Nanobody changes at a site on a pyridoxamine 5'-phosphate oxidase N-terminal domain-containing protein

A tyrosine on a helix, next to a glutamate and just ahead of a loop, marked this site on the target, a pyridoxamine 5'-phosphate oxidase N-terminal domain-containing protein. All structures and binding effects here were computed, and only experiments could confirm them.

Target sequence: MNEEIKKIIEENPLALATINKKGEPDIIAVASVKLKDNKIIITDNYMKTTIENIEYNPNISLVGWNKKMEGYNIRGIAEYFIKGAWIDYVKSIPENKDEPCKGAIVIEIKQYKKSK

Starting nanobody: QVQLQESGGGLVQAGGSLRLSCAASGSTISKFRTGWYRQAPGKEREFVAAITAEGPIFYRDSVKGRFTISRDNAKNTVYLQMNSLKPEDTAVYYCAAKDEDEPPGSKYWGQGTQVTVSS

Here is the predicted structure of the unmutated complex.
Amino acid sequence: MNEEIKKIIEENPLALATINKKGEPDIIAVASVKLKDNKIIITDNYMKTTIENIEYNPNISLVGWNKKMEGYNIRGIAEYFIKGAWIDYVKSIPENKDEPCKGAIVIEIKQYKKSK
Amino acid sequence: QVQLQESGGGLVQAGGSLRLSCAASGSTISKFRTGWYRQAPGKEREFVAAITAEGPIFYRDSVKGRFTISRDNAKNTVYLQMNSLKPEDTAVYYCAAKDEDEPPGSKYWGQGTQVTVSS
């Protein structure tokens, strides 16, 4: 994983796409996204439908760009944690101070592609 | 409440097969999204396969085509048929069931069964 994708993920808002039970896409904006151990970590502070979708169908897509319109499209498999090491990690992130940190979305990257 | 008990783990040579069973008691397994997860020493637990209450099935890419998840409602059991096993498949395999009516992140877990694949 190169430093360019890490900067885009960590320094910019991303759009997270999930699939509901009907096979329809849902999209939300996410922030406080980290790259750790070659996984993408998203803190769940206030999510509801997105978590329901992930726990049904673990396939997700992410996209983000910097101000120069350099970006990545990412596909992955998500898992949701409410206890254990990953929840401890998200609670330790300085930007999450005073946030609920209800859970951690942990994404194993399947592929990523530079956006055109 | 549902209780889950895994069985069928063991030592097998690379290329071999094993069938894991997840027997449920206390509730009907067909109402749950039931999945298999695995954890190798020193690594985080990872998703392997799941079968939903409605029927759709999901696999981790590295096992797709080699592993098959299935559900037998009469036996209240979910299975993982593991073919063409590789040393990389060595892990403790856990069965987990998620009731969609319960809060996100709530799962019932079995105690796990060891799968060891020798080269």
């Amino acid at each position: 994983m190169n430093e360019e994708i890490k900067k885009i993920i960590e320094e910019n808002p991303l759009a997270l796409a999930t699939i509901n039970k009907k096979g329809e896409p849902d999209i939300i904006a996410v922030a406080s996204v980290k790259l750790k151990d070659n996984k993408i970590i998203i803190t769940d502070n206030y999510m509801k439908t997105t978590i329901e979708n992930i726990e049904y169908n673990p396939n997700i897509s992410l996209v983000g760009w910097n101000k120069k319109m350099e970006g990545y499209n990412i596909r992955g498999i998500a898992e949701y944690f409410i206890k254990g090491a990953w929840i401890d990690y998200v609670k330790s992130i300085p930007e999450n101070k005073d946030e609920p940190c209800k859970g951690a979305i942990v994404i194993e990257i399947k592929q990523y592609k530079k956006s055109k | 409440q549902v209780q889950l008990q895994e069985s069928g783990g063991g030592l097998v040579q690379a290329g071999g097969s094993l069938r894991l069973s997840c027997a449920a008691s206390g509730s009907t397994i067909s109402k749950f999204r039931t999945g298999w997860y695995r954890q190798a020493p020193g690594k985080e637990r990872e998703f392997v396969a799941a079968i939903t209450a409605e029927g759709p099935i999901f696999y981790r890419d590295s096992v797709k085509g080699r592993f098959t998840i299935s559900r037998d409602n009469a036996k209240n059991t979910v299975y993982l048929q593991m073919n063409s096993l590789k040393p990389e498949d060595t892990a403790v395999y856990y069965c987990a069931a998620k009731d969609e009516d319960e809060p996100p992140g709530s799962k019932y877990w079995g105690q796990g069964t060891q799968v060891t694949v020798s080269s």

Numbering ran sequentially along each chain, without an antibody scheme. In the starting design, the first incumbent, binder Arg33, Thr52 and Phe58 surrounded that tyrosine, target Tyr56. CDR3 reached target Lys21, Ile51 and Glu55, while framework residues met the target's strands.

The mutant Pro104→Lys, in CDR3, was computed to be strongly unfavorable. The proline had rested against target Ile51, and with lysine no reliable binding arrangement emerged. A flexible, charged side chain probably made a poor substitute for a compact ring on that nonpolar spot.

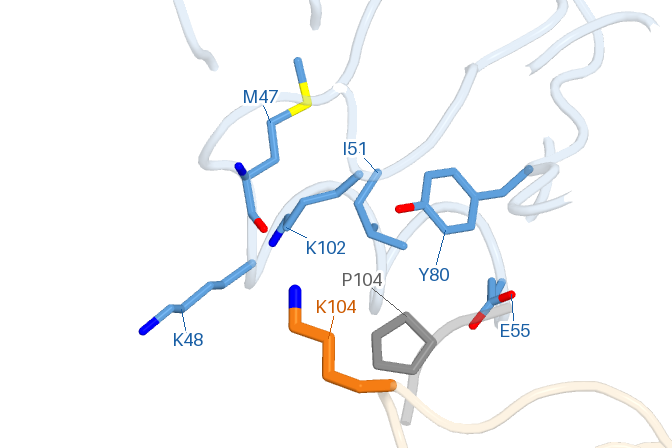
Pro104→Lys is overlaid on the earlier pose near target Ile51, Glu55 and Tyr80, with the old side chain gray, the new one orange and target residues blue. In every panel, a dashed line is a polar contact in that particular model; the text goes by what most predictions agree on, which may be fewer bonds.

Pro56→Trp, in CDR2, was about level with the incumbent by the score and was not kept. Binder Pro56 had only grazed target Tyr56, whereas tryptophan lay against it, and binder Thr52 and Glu54 gained hydrogen bonds to it. The contacts did not explain why these additions brought no benefit.

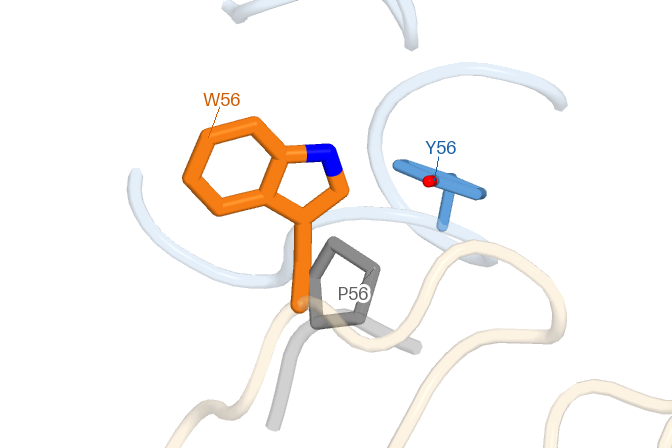
Binder Pro56→Trp is shown beside target Tyr56.

In CDR1, Arg33→Asn was far inferior by the score. Arginine had lain along target Glu55 and Tyr56 and hydrogen-bonded to their backbone, and the mutant could not be placed with confidence. Asparagine also donates hydrogen bonds, but it likely lacked the reach.

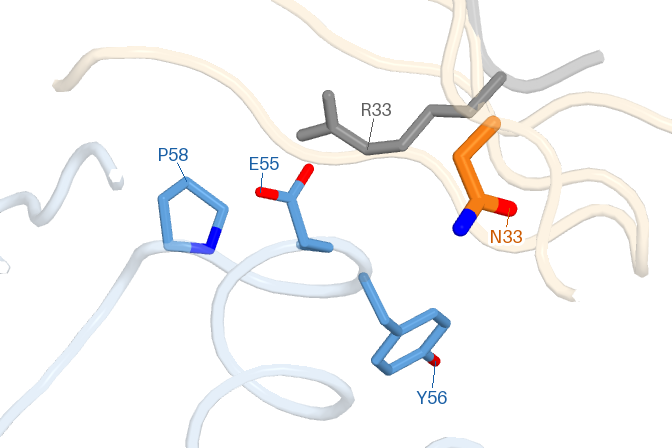
Arg33→Asn is shown with target Glu55, Tyr56 and Pro58.

Phe58→Gln + Glu100→Arg + Gly105→Asn was computed to be highly unfavorable, with no dependable complex. In CDR2, Phe58 had covered target Tyr56, Asn57 and Pro58. In CDR3, Glu100 had formed a salt bridge with target Lys21, and the Gly105 backbone had bonded to target Glu55. Arginine may have repelled the lysine, but the three effects could not be separated.

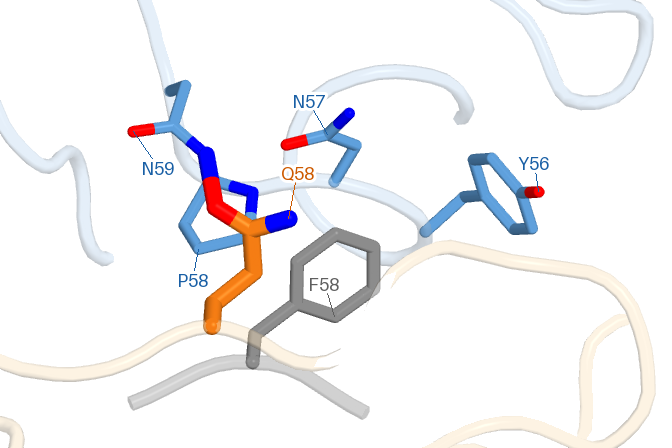
Phe58→Gln appears with target Tyr56, Asn57, Pro58 and Asn59.

The double mutant Glu54→Gln + Glu100→Asp was inferior by the score. Both glutamates had paired with target Lys21. Neutral Gln54 now leaned on target Tyr56, the shorter Asp100 hardly reached the lysine, and binder Phe47 lost its contact with target Pro58. Giving up both salt bridges was a plausible cost.

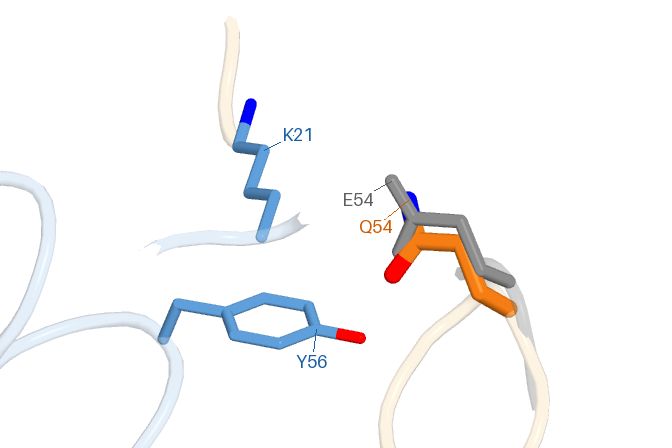
Glu54→Gln is drawn with target Lys21 and Tyr56.

Three CDR3 changes, Glu100→Asp + Pro104→Ile + Gly105→Val, were together computed to be very unfavorable. The original residues had engaged target Lys21, Ile51 and Glu55, respectively, and the mutant had no convincing placement. Two adjacent branched side chains may have distorted the loop, although the shortened acid could also have contributed.

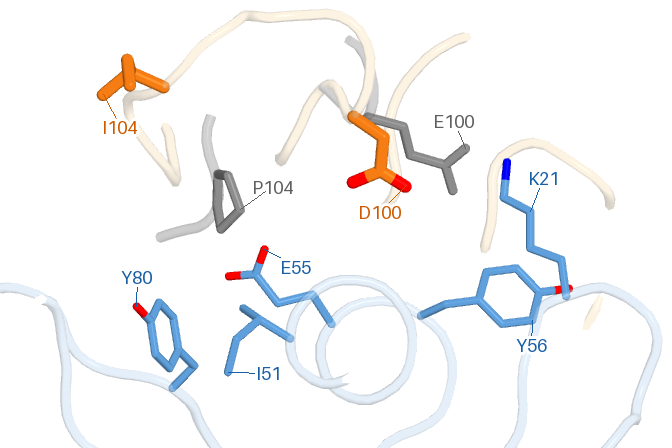
Pro104→Ile and Glu100→Asp are overlaid on the earlier pose near target Lys21, Ile51, Glu55 and Tyr80.

By the score, Glu54→Thr + Pro104→Ala + Ser106→Thr was inferior to the incumbent. Thr54 gave up the salt bridge to target Lys21 and only brushed Tyr56. Ala104 met target Tyr80 in place of Ile51, and position 106 stayed at the fringe of target Ile82. Binder Glu44 also came near the like-charged target Asp37. Poorer charge matching or shifted packing could have been responsible.

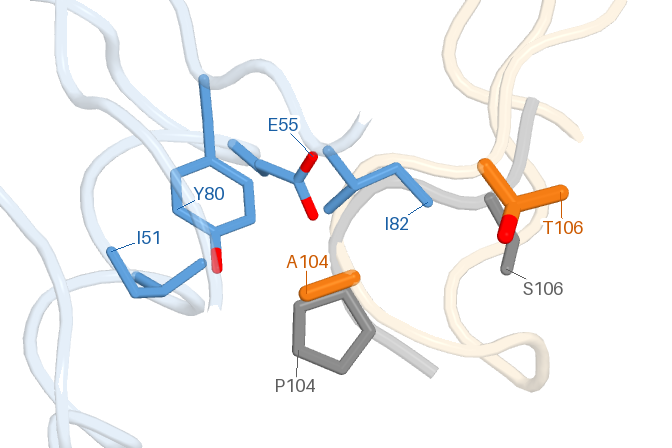
Pro104→Ala and Ser106→Thr are shown with target Ile51, Glu55, Tyr80 and Ile82.

Glu54→Asp + Pro103→Arg + Ser106→Leu was computed to be favorable and became the incumbent. Asp54 traded the salt bridge to target Lys21 for packing and a hydrogen bond with Tyr56. In CDR3, Arg103 lay against target Ile82, where proline had made no lasting contact, while Leu106 still only skimmed that residue. Binder Lys98 gained packing on target Glu55. Binder Glu44 again approached target Asp37, so that pairing was evidently tolerable. The new contacts probably helped, but no single change could be credited.

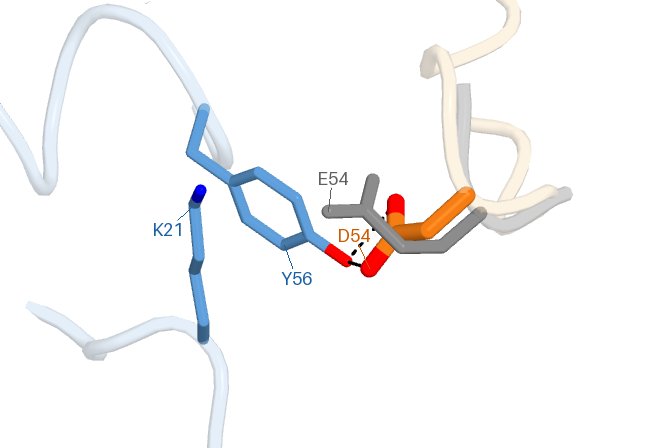
Glu54→Asp appears with target Lys21 and Tyr56.

Against this new incumbent, Phe58→Thr was far inferior by the score. The ring had spanned target Tyr56, Asn57 and Pro58, and the threonine mutant gave no trustworthy pose. A small side chain branched close to the backbone may have fitted that loop surface poorly.

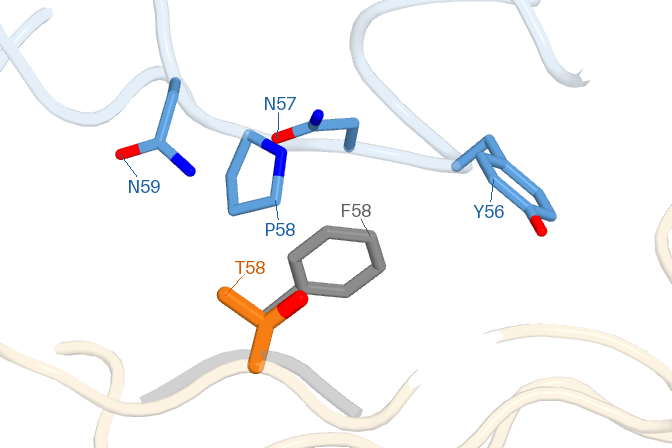
Phe58→Thr is overlaid on the earlier pose beside target Tyr56, Asn57 and Pro58.

Thr52→His, in CDR2, was computed to be strongly unfavorable. Threonine had sat against target Tyr56, and histidine left the binding arrangement uncertain. The imidazole ring was perhaps too bulky for the space beside the tyrosine.

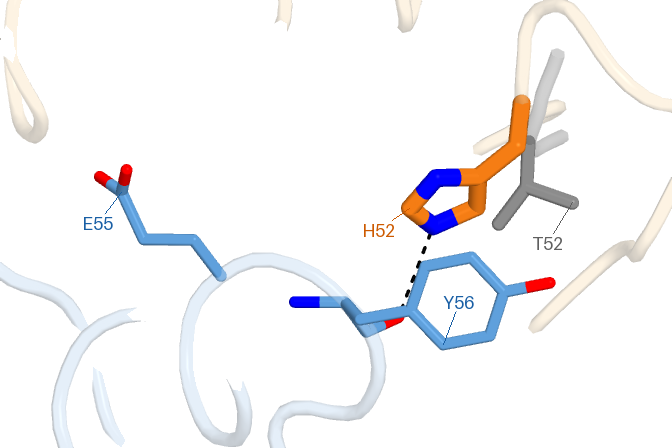
Thr52→His is drawn with target Glu55 and Tyr56.

The mutant Arg33→Phe + Asp54→Ile + Glu100→Tyr was inferior by a wide margin in the score and could not be positioned reliably. It removed the groups that had bonded to the backbone of target Glu55 and Tyr56, made a further hydrogen bond to Tyr56, and paired with Lys21. Uncharged, largely hydrophobic replacements presumably could not stand in for that polar network.

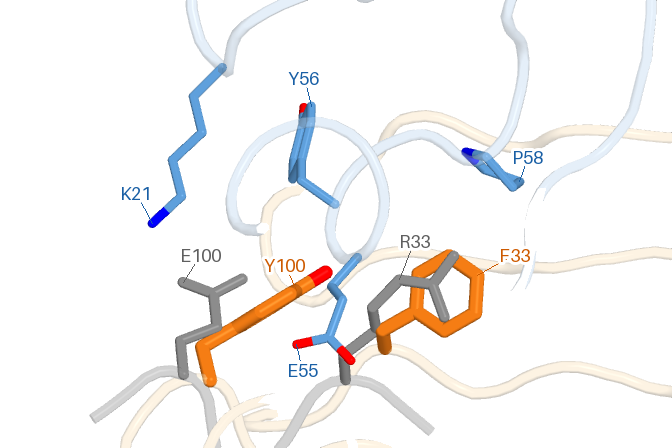
Arg33→Phe and Glu100→Tyr are shown with target Lys21, Glu55, Tyr56 and Pro58.

Lys31→Asn + Lys98→Arg + Lys107→Tyr was computed to be unfavorable. Position 31, in CDR1, made no stable contact either way. In CDR3, Arg98 kept lysine's packing and salt bridge with target Glu55. Tyr107 exchanged a salt bridge to target Glu79 for packing and a hydrogen bond with Glu55, and binder Tyr37 came to rest on Glu79. The lost charge pair may have outweighed these gains, though no change was isolated.

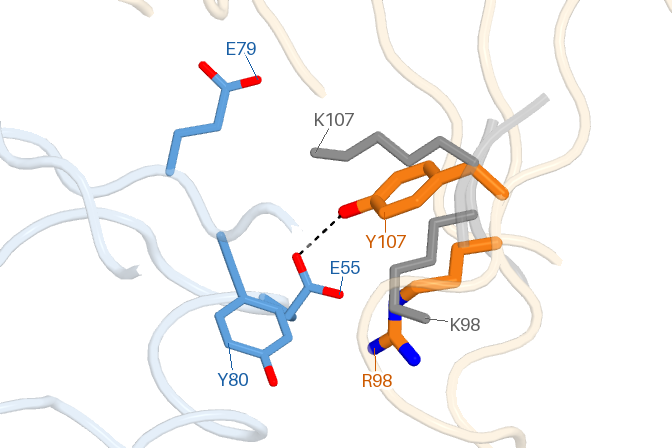
Lys98→Arg and Lys107→Tyr appear with target Glu55, Glu79 and Tyr80.

By the score, Thr52→Ser was greatly inferior. Threonine's packing on target Tyr56 gave way to a complex with no well-defined pose. Serine kept the hydroxyl but lacked the methyl group, which suggested that this position needed enough bulk to meet the tyrosine.

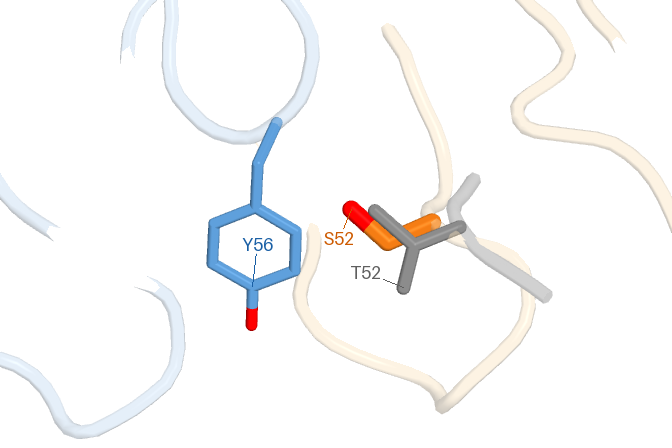
Thr52→Ser is shown beside target Tyr56.

Pro104→Asn was computed to be very unfavorable. In the incumbent, the proline touched both target Ile51 and Tyr80, while asparagine yielded no credible placement. As with lysine, a polar residue probably suited this patch poorly, and the loop may also have missed proline's rigidity.

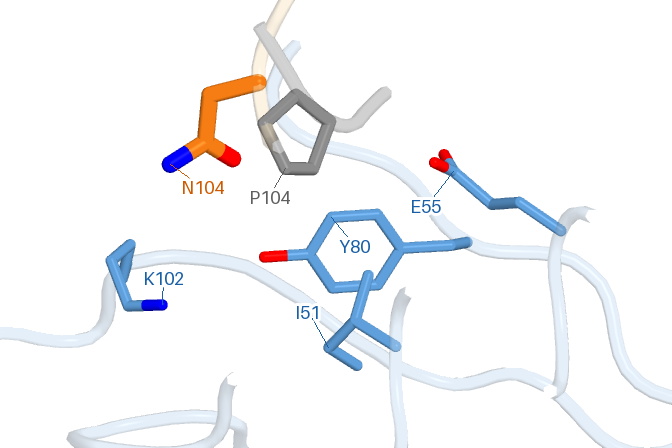
Pro104→Asn is drawn with target Ile51, Glu55, Tyr80 and Lys102.

Thr52→Asn was superior by the score and was carried forward. Asparagine stayed against target Tyr56 and added a hydrogen bond to its backbone. Binder Tyr37 gained contact with target Glu79, while binder Arg33 lost its packing on Tyr56. Set beside serine and histidine, the amide seemed to combine a suitable size with a well-placed hydrogen-bonding group.

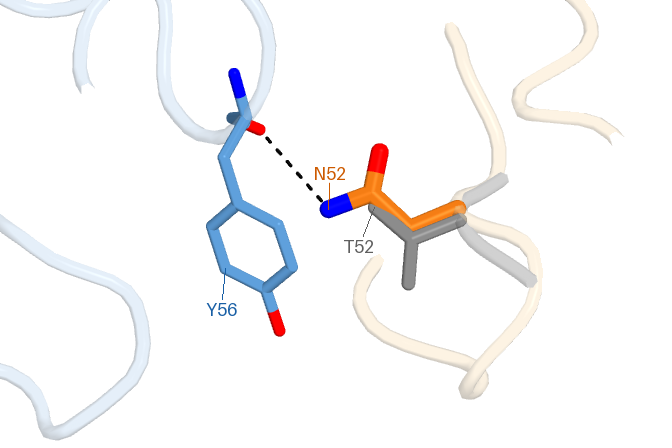
Thr52→Asn appears beside target Tyr56.

Phe58→Asn + Lys107→Tyr was computed to be favorable and replaced the incumbent. Binder Asn58 kept contact with target Asn57 and Pro58 but released Tyr56, against which binder Pro56 now settled. Lys107 had by then only grazed target Glu55, Glu79 and Tyr80, and Tyr107 scarcely reached Glu55. Binder Tyr37 lost its contact with Glu79. Tyrosine may have cost less this time because there was no salt bridge to lose. Position 58 evidently did not require a ring in this background, but the contacts did not clearly explain the gain.

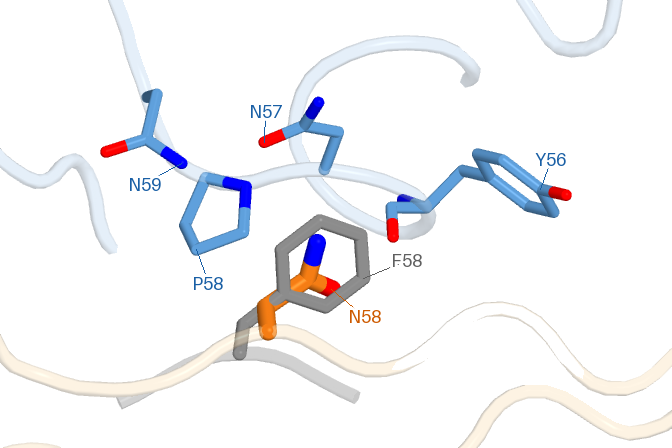
Phe58→Asn is shown with target Tyr56, Asn57, Pro58 and Asn59.

That mutant was the best design overall and far superior to the start by the score, with a confidently predicted interface. It carried Thr52→Asn + Glu54→Asp + Phe58→Asn + Pro103→Arg + Ser106→Leu + Lys107→Tyr.

Final nanobody: QVQLQESGGGLVQAGGSLRLSCAASGSTISKFRTGWYRQAPGKEREFVAAINADGPINYRDSVKGRFTISRDNAKNTVYLQMNSLKPEDTAVYYCAAKDEDERPGLYYWGQGTQVTVSS

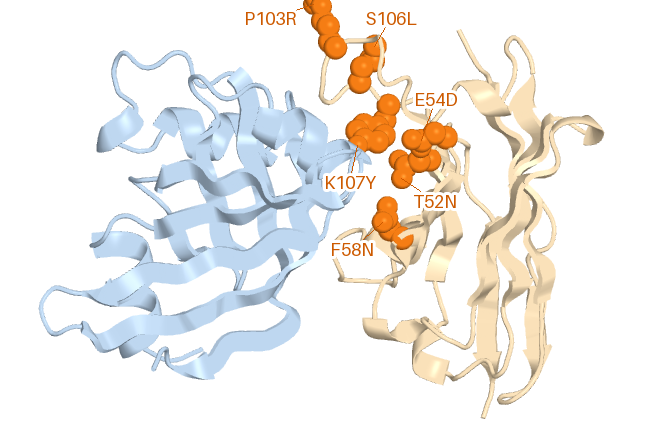
The whole final complex is shown with the target pale blue, the binder pale orange and the side chains that differ from the start as orange spheres.

The predictions favored a binder that surrounded target Tyr56 with both packing and hydrogen bonds. That meant a long arginine at 33 reaching the backbone of target Glu55 and Tyr56, and a medium-sized amide at 52. A short acid at 54 and an asparagine at 58 also fitted, though each arrived with other changes. The preferred designs kept Pro104 on target Ile51 and Tyr80, the Gly105 backbone on target Glu55, and Phe47 on target Pro58 and Ile77. Binder Glu100, Arg45, Arg60 and Asp61 supplied opposite charges to target Lys21, Glu79, Glu108 and Lys110, respectively.

The predictions disfavored shortening Arg33, serine or histidine at 52, threonine at 58, polar replacements for Pro104, and combinations that left target Lys21 without an acidic partner. Extra contact alone, as with tryptophan at binder position 56, brought no predicted gain in binding.